Engineer: The target is LYR motif-containing protein 5, from Wallemia ichthyophaga.

Target sequence: MTNQNQRHAAIRLYKELHRIGRDYPNPRYEFHHKLRGMFENPQQISDKLKFLEYIKKETLSLISLAKYREMKRRYGSS

Starting antibody Fv, heavy chain then light chain, each numbered sequentially: VH: QVQLQQPGAEVVKPGASVRLSCKASGYTFTGDFMNWVKQRPGQGLEWIGNILPRLDAVNHNEKFKSKATLTADTSSSTAYMQLSSLTSDDSAVYYCARTAGPFWENQYWGQGTTLTVSS VL: DVQMTQSPASLSVSVGETVTITCRASENVGLAVAWYQQKQGKSPQLLVYAAFMLSAGVPSRFSGSGSGTQYSLKINSLQSEDFGSYYCQHMRLPSGTFGSGTKLEIK

Structure prediction before any mutation:
């Protein structure tokens, strides 16, 4: 993957994370502010990509946890 | 404002068990991991484990798997750690710390409970 | 089972000097590294999360860097309030192992 392709991939993933973060269950965490601060920090593009993928995985896991709890509360069965 | 309240001190005899508490306020207790950290006098920090109260999901440092039992009471927003078969090696300060969000920052710590195991 | 190897174990330095503390992870931790300062008798305080993000209220003389398995905390122009112990921690869930610590003392 060329350096320019990595930059485009990082920008796409950054935008995706902003969309995913709308579902983050704790609004006081300031997800979007922290994501912007991370992305604007000067780091190698390959490291930014790895960290964005890590954050995506962790964010989706936390959102899935919240949705799972809501389903259990609503339906109440095992 | 996030607060984690721990009792200041506990004194117990060898061979006994003790349950340490960490009462949380100022955030959604069930949605964040609560960590427990040990520090013996003059020594470094050791991660014991954590719990995600929403799912009662527990993770341990392997060293502490048989020593520590982590639980949470969501109705009182309190995390607990029970330490069993106490010895002098268990004398330490025990901290709770909240892991927030997908960036995993532990910004909020309790003041610590000093556990003394003494005959 | 990620291990964090922290060095040096101690430093004796003067106010105004620049210091660097390092931490090596036994495997790639993907920037999931935090740094803490601990004053004697106090709880640890978060300095840096995500390898390079300064926690709120932390002075800009502190900075974090690194990638893969090697990470560093740098303190420029040391102040008297900076003496104490420093710890790295990997934050790759589900675990959160600490480095052994670095004691920073006045020379």
């Amino acid at each position: 993957m060329t350096n320019q392709n990595q930059r485009h991939a990082a920008i796409r993933l950054y935008k995706e994370l902003h969309r995913i973060g709308r579902d983050y269950p704790n609004p006081r965490y300031e997800f979007h502010h922290k994501l912007r601060g991370m992305f604007e920090n000067p780091q190698q593009i390959s490291d930014k990509l790895k960290f964005l993928e890590y954050i995506k995985k962790e964010t989706l896991s936390l959102i899935s946890l919240a949705k799972y709890r809501e389903m259990k509360r609503r339906y109440g069965s095992s | 404002q996030v607060q984690l309240q721990q009792p200041g001190a506990e004194v117990v005899k060898p061979g006994a068990s003790v349950r340490l508490s960490c009462k949380a306020s100022g955030y959604t207790f069930t949605g964040d991991f609560m960590n427990w950290v040990k520090q013996r006098p003059g020594q470094g920090l050791e991660w014991i484990g954590n719990i995600l109260p929403r799912l009662d999901a527990v993770n341990h440092n392997e060293k502490f798997k048989s020593k520590a039992t982590l639980t949470a009471d969501t109705s009182s927003s309190t995390a607990y750690m029970q330490l069993s078969s106490l010895t002098s090696d268990d004398s330490a300060v025990y901290y709770c710390a909240r892991t927030a969000g997908p960036f995993w920052e532990n910004q909020y710590w309790g003041q610590g409970t000093t556990l003394t195991v003494s005959s | 089972d990620v291990q964090m190897t922290q060095s040096p174990a101690s430093l004796s330095v003067s106010v105004g000097e620049t210091v660097t503390i390092t931490c090596r992870a036994s495997e790639n931790v993907g920037l999931a590294v935090a740094w803490y300062q601990q004053k004697q008798g106090k709880s640890p305080q978060l300095l840096v999360y995500a390898a390079f993000m300064l926690s709120a209220g932390v002075p800009s003389r502190f900075s974090g860097s690194g990638s893969g398995t090697q990470y560093s905390l740098k303190i420029n122009s040391l102040q008297s309030e900076d003496f104490g112990s420093y710890y790295c921690q990997h934050m790759r869930l589900p675990s959160g192992t600490f480095g052994s610590g670095t004691k920073l003392e006045i020379k």

Nothing here comes from a lab: the structures are predicted, and each mutation's effect is judged by how a structure prediction model scores the interface. The first mutant combines heavy-chain G26H with light-chain L31V. What do those residues do in the template, the best design so far?

Analyst: Heavy-chain G26, in CDR-H1, has no lasting contact with the target. Light-chain L31, in CDR-L1, packs against target D47 and F51. The mutant ranks worse, so the template stays as it is. The model settles on no reliable placement for H26 or V31, so new contacts can't be read. Valine is shorter than leucine and may fill the space beside F51 less well, but the two mutations came together and neither can be blamed alone.

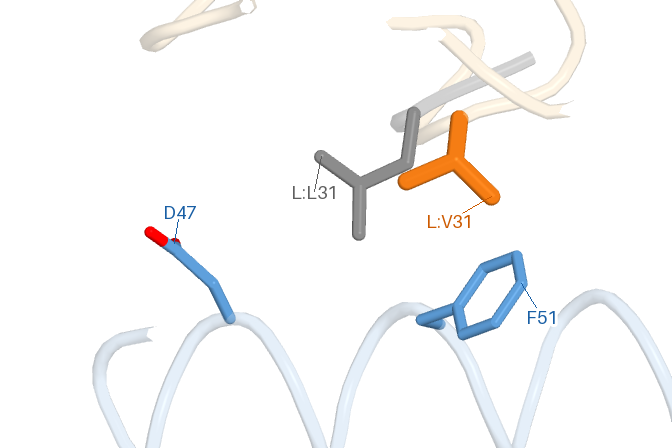
Light-chain L31V near target D47 and F51, with the old side chain in gray, the new one in orange and the target's residues in blue. Throughout, dashed lines are the polar contacts of just the one model drawn; the text goes by what most predictions agree on, which may be fewer bonds.

Engineer: Next come two CDR-H3 mutations, heavy-chain R98Y and P102H. Is either residue at the interface?

Analyst: R98 makes no steady contact. P102 is central: it packs against target Y24, Y29, F31, E58, T59 and L62. This mutant scores below the template, which is kept. Again the predicted placement is too uncertain to say what Y98 or H102 touches. One plausible reason is that histidine brings a polar ring into a largely nonpolar patch where proline fitted, though R98Y may share the blame.

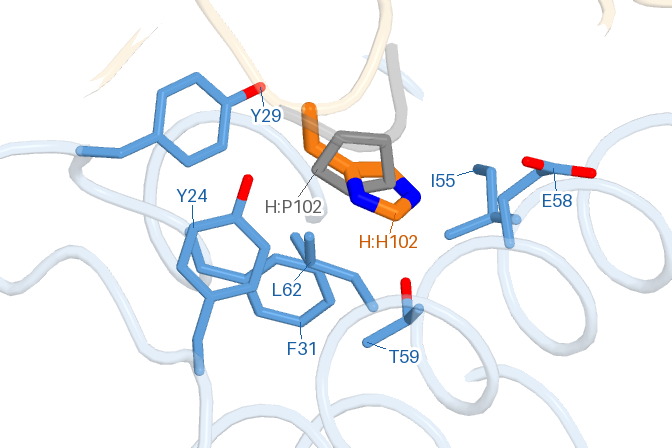
Heavy-chain P102H near target Y24, Y29, F31, I55, E58, T59 and L62.

Engineer: Now heavy-chain Y27E together with light-chain A50L. The second puts a bigger hydrophobic side chain near the target. What is there now?

Analyst: Heavy-chain Y27, in CDR-H1, has no regular target contact. Light-chain A50, in CDR-L2, packs its small side chain against target F51. Predicted binding is reduced, and the mutant is dropped. The model gives no dependable position for E27 or L50. Leucine may be too bulky for the space alanine occupies beside F51, but the new negative charge at position 27 arrived at the same time, so the cause stays open.

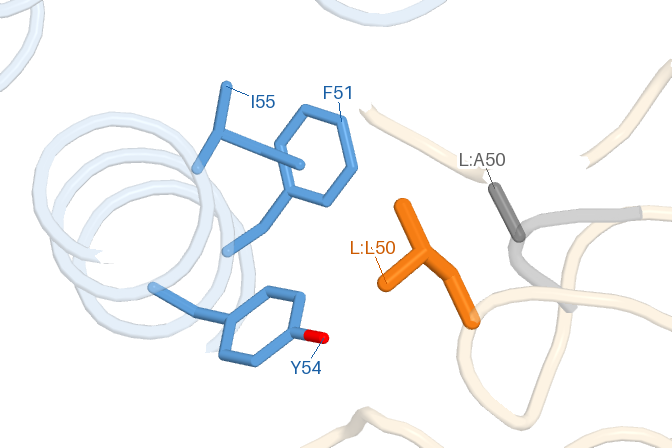
Light-chain A50L near target F51, Y54 and I55.

Engineer: The next pair is heavy-chain Y27D and F103W. What does F103 hold on to?

Analyst: A good deal. F103 sits in CDR-H3 and packs against target Y29, K34, L35, F51 and I55, while its backbone hydrogen-bonds to Y29. Y27 still touches nothing consistently. The mutant ranks worse, and the template is unchanged. Neither D27 nor W103 is placed with confidence. Tryptophan is larger than phenylalanine, so it may not fit among so many neighbors, but Y27D could also contribute.

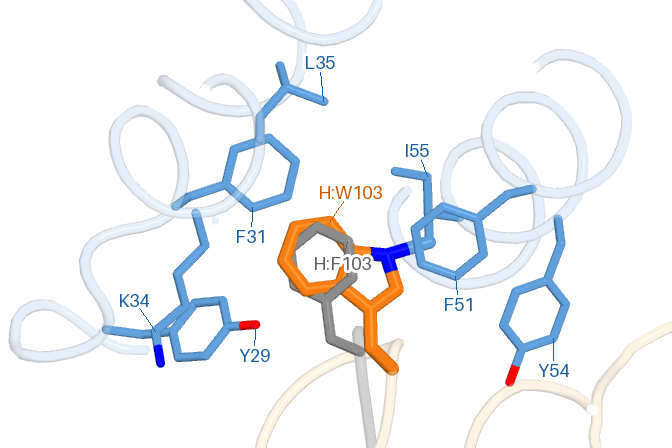
Heavy-chain F103W near target Y29, F31, K34, L35, F51, Y54 and I55.

Engineer: Heavy-chain T30P and light-chain G30R, then, one in CDR-H1 and one in CDR-L1. Do both sit near the target?

Analyst: Only at its margins. Heavy-chain T30 grazes target R69, and light-chain G30 grazes F51. Predicted binding is unchanged, so the template is retained. P30 still only grazes R69. Light-chain R30 now packs against target K50, and heavy-chain P102 also gains packing on I55. Arginine and lysine are both positively charged, so repulsion may cancel what the extra contact offers.

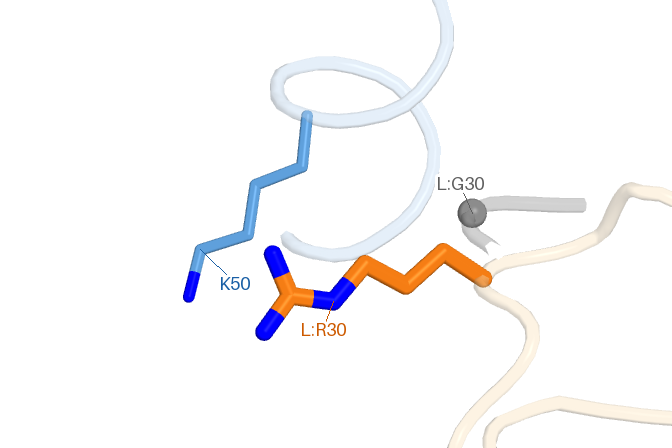
Light-chain G30R near target K50.

Engineer: A single mutation this time: light-chain Y49I, in the framework. Does Y49 matter to the interface?

Analyst: By its contacts, it has only a light touch on target K34. The mutant scores level with the template and isn't carried forward. I49 loses that touch. Elsewhere, heavy-chain W104 no longer packs against E58, and light-chain M53 no longer packs against G37. The likely reading is that the tyrosine's slight contact with K34 contributes little, and that a nonpolar side chain is tolerated here.

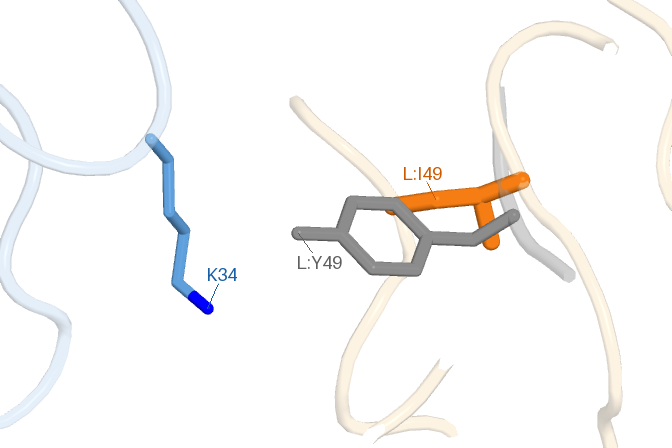
Light-chain Y49I near target K34.

Engineer: Back to heavy-chain P102, now as P102Q, joined by light-chain L93N in CDR-L3. What would be given up?

Analyst: P102 has the broad packing described earlier, on Y24, Y29, F31, E58, T59 and L62. Light-chain L93 only brushes Y54 and E58. The mutant is predicted to impair binding, so the template stands. The model can't fix either new side chain in place. Glutamine, like histidine before it, is polar where proline met mostly nonpolar surface, which may explain the loss. Both replacements at 102 came with a second mutation, however, so the case isn't closed.

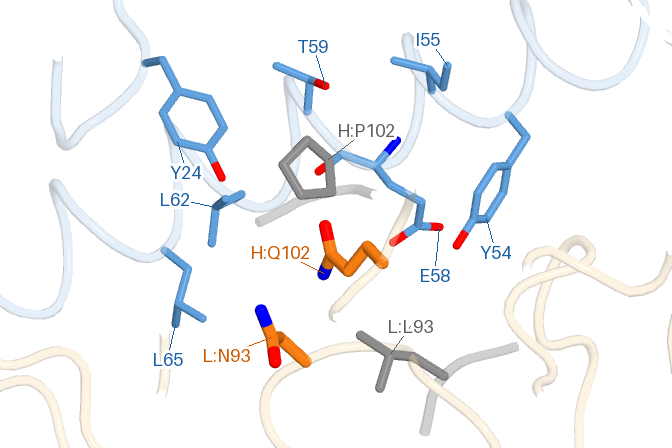
Heavy-chain P102Q and light-chain L93N near target Y24, Y54, I55, E58, T59, L62 and L65.

Engineer: Heavy-chain L52Y is next, alone. What does L52 do in CDR-H2?

Analyst: It packs against target L65, one hydrophobic side chain on another. The mutant ranks better and becomes the new template. Y52 still packs against L65, and the only other listed change is a loss: light-chain F52 stops packing against M38. These contacts don't explain the gain. What the result does show is that an aromatic side chain with a polar hydroxyl is welcome at this position.

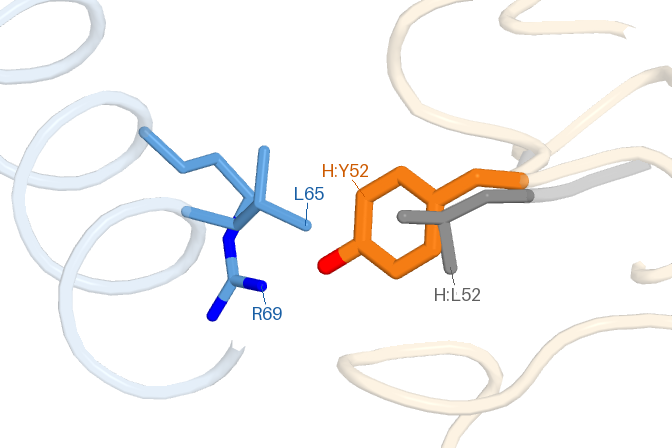
Heavy-chain L52Y near target L65 and R69.

Engineer: With Y52 in the template, two prolines go in: heavy-chain F33P in CDR-H1 and light-chain L93P in CDR-L3. What do F33 and L93 touch now?

Analyst: F33 grazes target L62, and L93 has no steady contact. The mutant scores far above the template and replaces it. P33 itself only grazes E58, and P93 touches nothing consistently. The clearest gains are at a neighbor: heavy-chain Y52 now hydrogen-bonds to E58 and packs against it. Heavy-chain W104 adds packing on F51 but gives up its hydrogen bond to E58, and heavy-chain A100 and F103 lose their packing on Y29. Proline restricts the backbone, so the loops may be held in a more favorable shape. That is only an inference, and the pair can't be split into separate contributions.

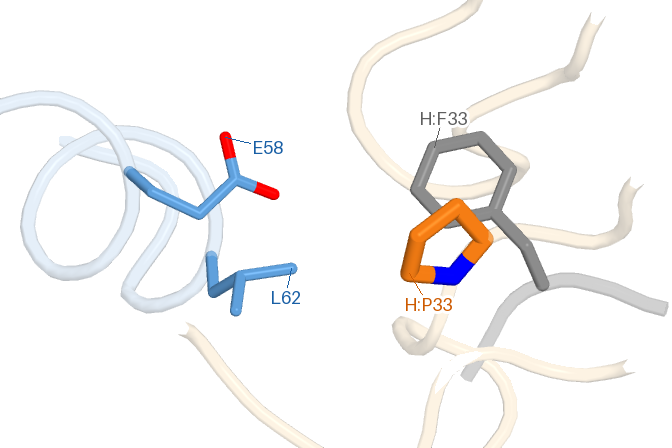
Heavy-chain F33P near target E58 and L62.

Engineer: From that template, light-chain F52V in CDR-L2 and R92I in CDR-L3. Both shorten a side chain. What are the old contacts?

Analyst: F52 packs against target Q43, and R92 packs against Y54. The mutant ranks about the same, so the template is kept. V52 packs against N41 and Q43, and I92 still packs against Y54. Heavy-chain F103 regains its backbone hydrogen bond to Y29 and its packing there, and light-chain L31 adds K48, while P102 loses I55 and W104 loses F51. Smaller nonpolar side chains seem able to keep these light-chain contacts, which fits the flat result.

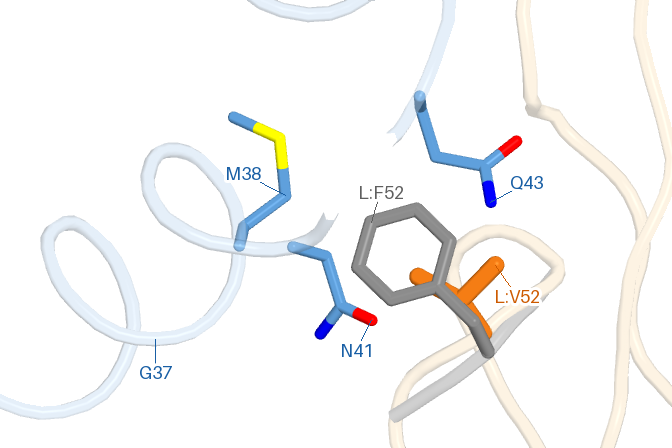
Light-chain F52V near target G37, M38, N41 and Q43.

Engineer: Heavy-chain L55I, in CDR-H2, is a swap between two hydrophobic residues of equal size. Does L55 do much in this template?

Analyst: Very little; it just brushes target S61. Predicted binding is unchanged, and the mutation isn't adopted. I55 does pack against L65, and heavy-chain F103 gains packing on Y29, while W104 loses F51. The side chains are close chemical relatives, so a small effect is unsurprising.

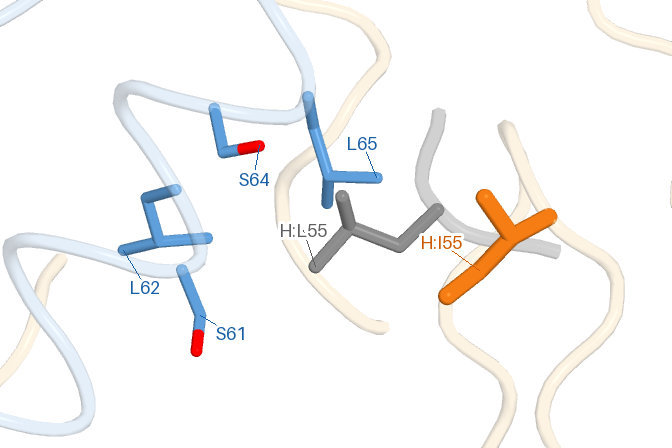
Heavy-chain L55I near target S61, L62, S64 and L65.

Engineer: Now heavy-chain W104F, which trims a large aromatic residue in CDR-H3. What is W104 packing against?

Analyst: Target F51, Y54 and E58. The mutant comes out even with the template, which remains in place. F104 keeps all three contacts. Around it, F103 gains packing on Y29 and F31, light-chain A32 gains Y54, and P102 loses I55. An aromatic ring of either size appears to serve here.

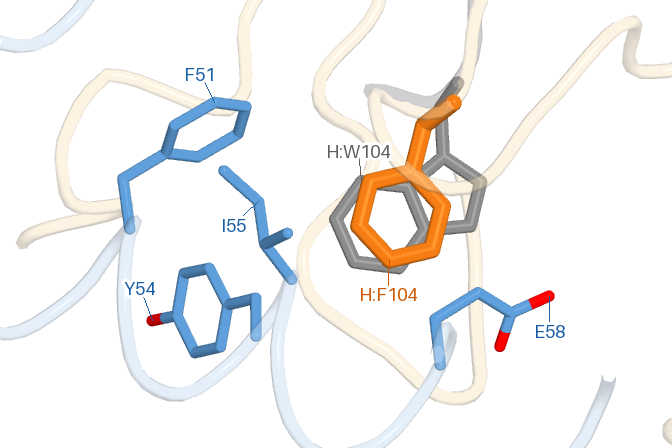
Heavy-chain W104F near target F51, Y54, I55 and E58.

Engineer: Heavy-chain G31L and light-chain Y49G come as a pair. One adds a side chain and the other removes one. What is there beforehand?

Analyst: Heavy-chain G31, in CDR-H1, grazes target L62, and light-chain Y49 grazes K34. The mutant ranks far worse and is discarded. Yet L31 gains packing on P25 and A66, and F103 gains packing on Y29 and F31 plus a backbone hydrogen bond to Y29. On the other side, G49 touches nothing, heavy-chain F29 loses P25, E105 loses its packing on Y29, and light-chain M53 loses G37. Such a mixed list doesn't account for so large a drop, and the two mutations can't be separated.

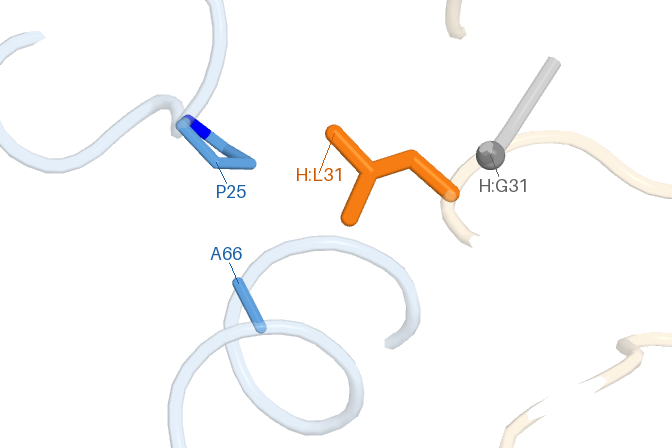
Heavy-chain G31L near target P25 and A66.

Engineer: L55I returns, this time with heavy-chain R54G beside it in CDR-H2. What is R54 doing?

Analyst: In the starting design it lay against target R69, positive charge near positive charge. In the current template it has no steady contact, and L55 only brushes S61. The mutant ranks better and becomes the template. G54 touches nothing, but I55 packs against L65 and Y68. Heavy-chain T28 now packs against R69, F103 against Y29, and light-chain A32 against Y54, while heavy-chain F29 loses P25 and W104 loses F51. Since L55I alone changed nothing, removing the arginine probably matters, perhaps by easing repulsion near R69. R54G wasn't tried by itself, so the benefit may need both.

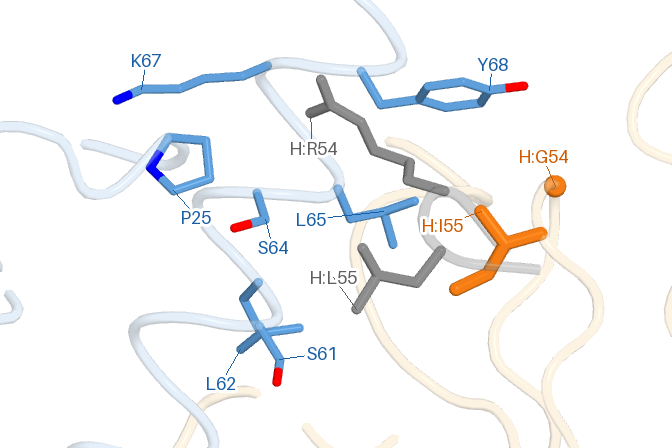
Heavy-chain L55I and R54G near target P25, S61, L62, S64, L65, K67 and Y68.

Engineer: Light-chain Y49 again, as Y49D. An acid near target K34 sounds like a chance for a salt bridge. What happens?

Analyst: Y49 starts with only its slight touch on K34. The mutant scores far below the template, which is kept. The salt bridge does form in the model, and heavy-chain W104 even gains packing on Y54. The contacts therefore don't explain the drop. The lesson is that one attractive new interaction can't be taken as proof of a better interface.

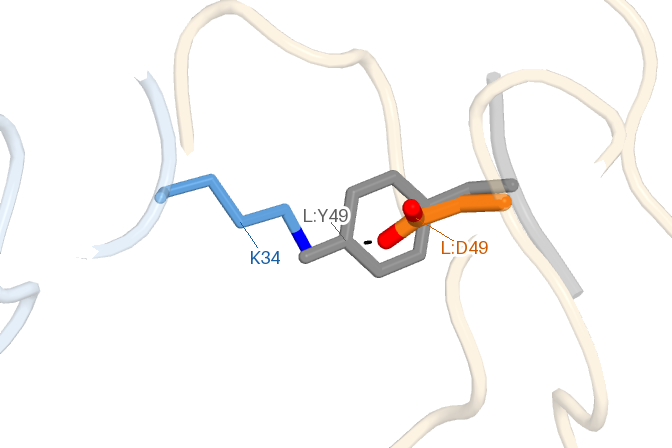
Light-chain Y49D near target K34.

Engineer: Next, heavy-chain E105D with light-chain R92S. The first keeps the charge but shortens the side chain. What do the originals hold?

Analyst: E105, in CDR-H3, hydrogen-bonds to target Y29, packs against it and forms a salt bridge with K34. R92 hydrogen-bonds to Y54 and packs there. Predicted binding is reduced, so the template stays. D105 keeps every one of those contacts and adds packing on K34. S92 keeps its packing on Y54 but loses the hydrogen bond. F103 gains a backbone hydrogen bond to Y29, and light-chain L31 gains M38. The shorter side chains may fit less well, but which mutation costs more is unknown.

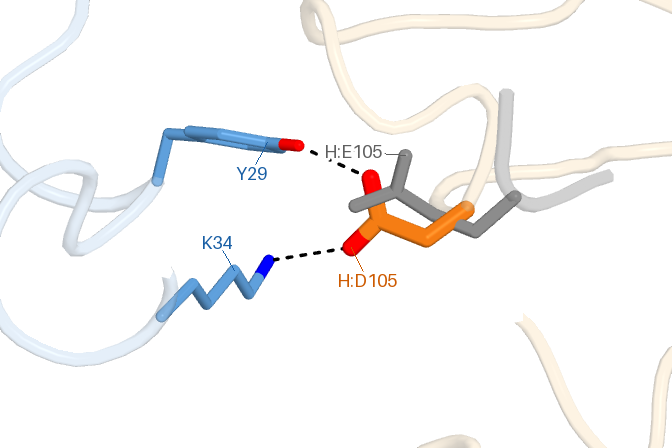
Heavy-chain E105D near target Y29 and K34.

Engineer: And light-chain A32G, in CDR-L1? It removes just one methyl group.

Analyst: That methyl group packs against target F51 and Y54. The mutant ranks far worse, and the template is unchanged. G32 has no steady contact. Light-chain N28 also loses its backbone hydrogen bond to K50, F52 its packing on Q43, and R92 its packing on Y54. As the only mutation made, A32G carries the whole effect. Losing a small nonpolar contact between two aromatic residues, along with glycine's added flexibility, is a likely cause.

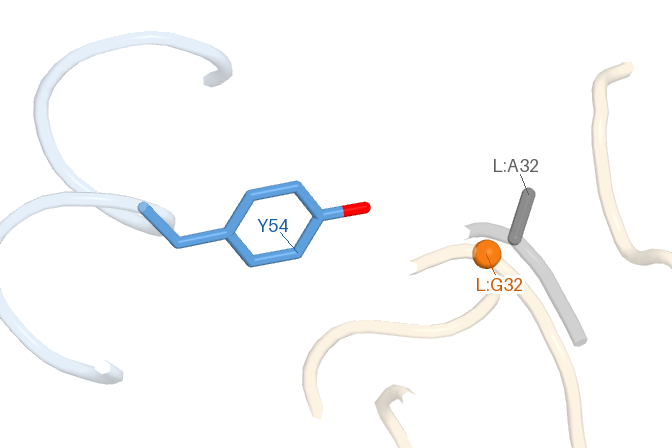
Light-chain A32G near target Y54, with the old binder laid onto the new pose.

Engineer: So which design is the overall best?

Analyst: The one combining heavy-chain L52Y, F33P, R54G and L55I with light-chain L93P. It ranks far better than the starting design, though whether it really binds is unknown.

Final design, heavy chain then light chain: VH: QVQLQQPGAEVVKPGASVRLSCKASGYTFTGDPMNWVKQRPGQGLEWIGNIYPGIDAVNHNEKFKSKATLTADTSSSTAYMQLSSLTSDDSAVYYCARTAGPFWENQYWGQGTTLTVSS VL: DVQMTQSPASLSVSVGETVTITCRASENVGLAVAWYQQKQGKSPQLLVYAAFMLSAGVPSRFSGSGSGTQYSLKINSLQSEDFGSYYCQHMRPPSGTFGSGTKLEIK

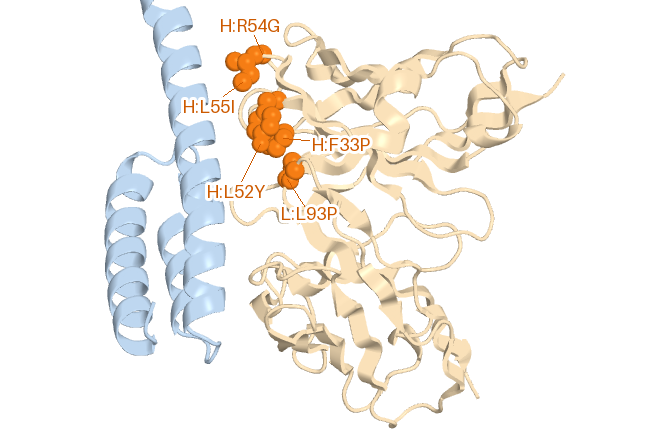
The whole final complex, with the target in pale blue, the binder in pale orange and the side chains that differ from the start as orange spheres.

Engineer: What does this target want from a binder?

Analyst: The predictions favor a mostly nonpolar CDR-H3 core with a few well-placed polar contacts. Heavy-chain P102 and F103 cover target Y24, Y29, F31, L35, F51, I55 and L62. Polar replacements at 102 and tryptophan at 103 all ranked worse, though always alongside another mutation. Position 104 wants an aromatic ring, and tryptophan or phenylalanine will do. At 105, glutamate pairs with K34 and Y29; aspartate looks less suitable, with the same doubt about its partner.

In CDR-H2, tyrosine at 52 is favored and can reach E58, while a hydrophobic residue at 55 suits L65 and Y68. Arginine at 54 is best avoided near R69, although glycine there was tested only with L55I. The proline pair, heavy-chain 33 and light-chain 93, is strongly favored as a pair.

On the light chain, keep alanine at 32, between F51 and Y54; that is the clearest single result. Small alanine at 50 and leucine at 31 also look preferable, less certainly. Position 52 accepts phenylalanine or valine, and 92 accepts arginine or isoleucine, while serine at 92 is doubtful. At 49, tyrosine or isoleucine is tolerated, aspartate is strongly disfavored, and glycine is suspect. Above all, judge the whole interface, because added contacts alone did not predict a better rank.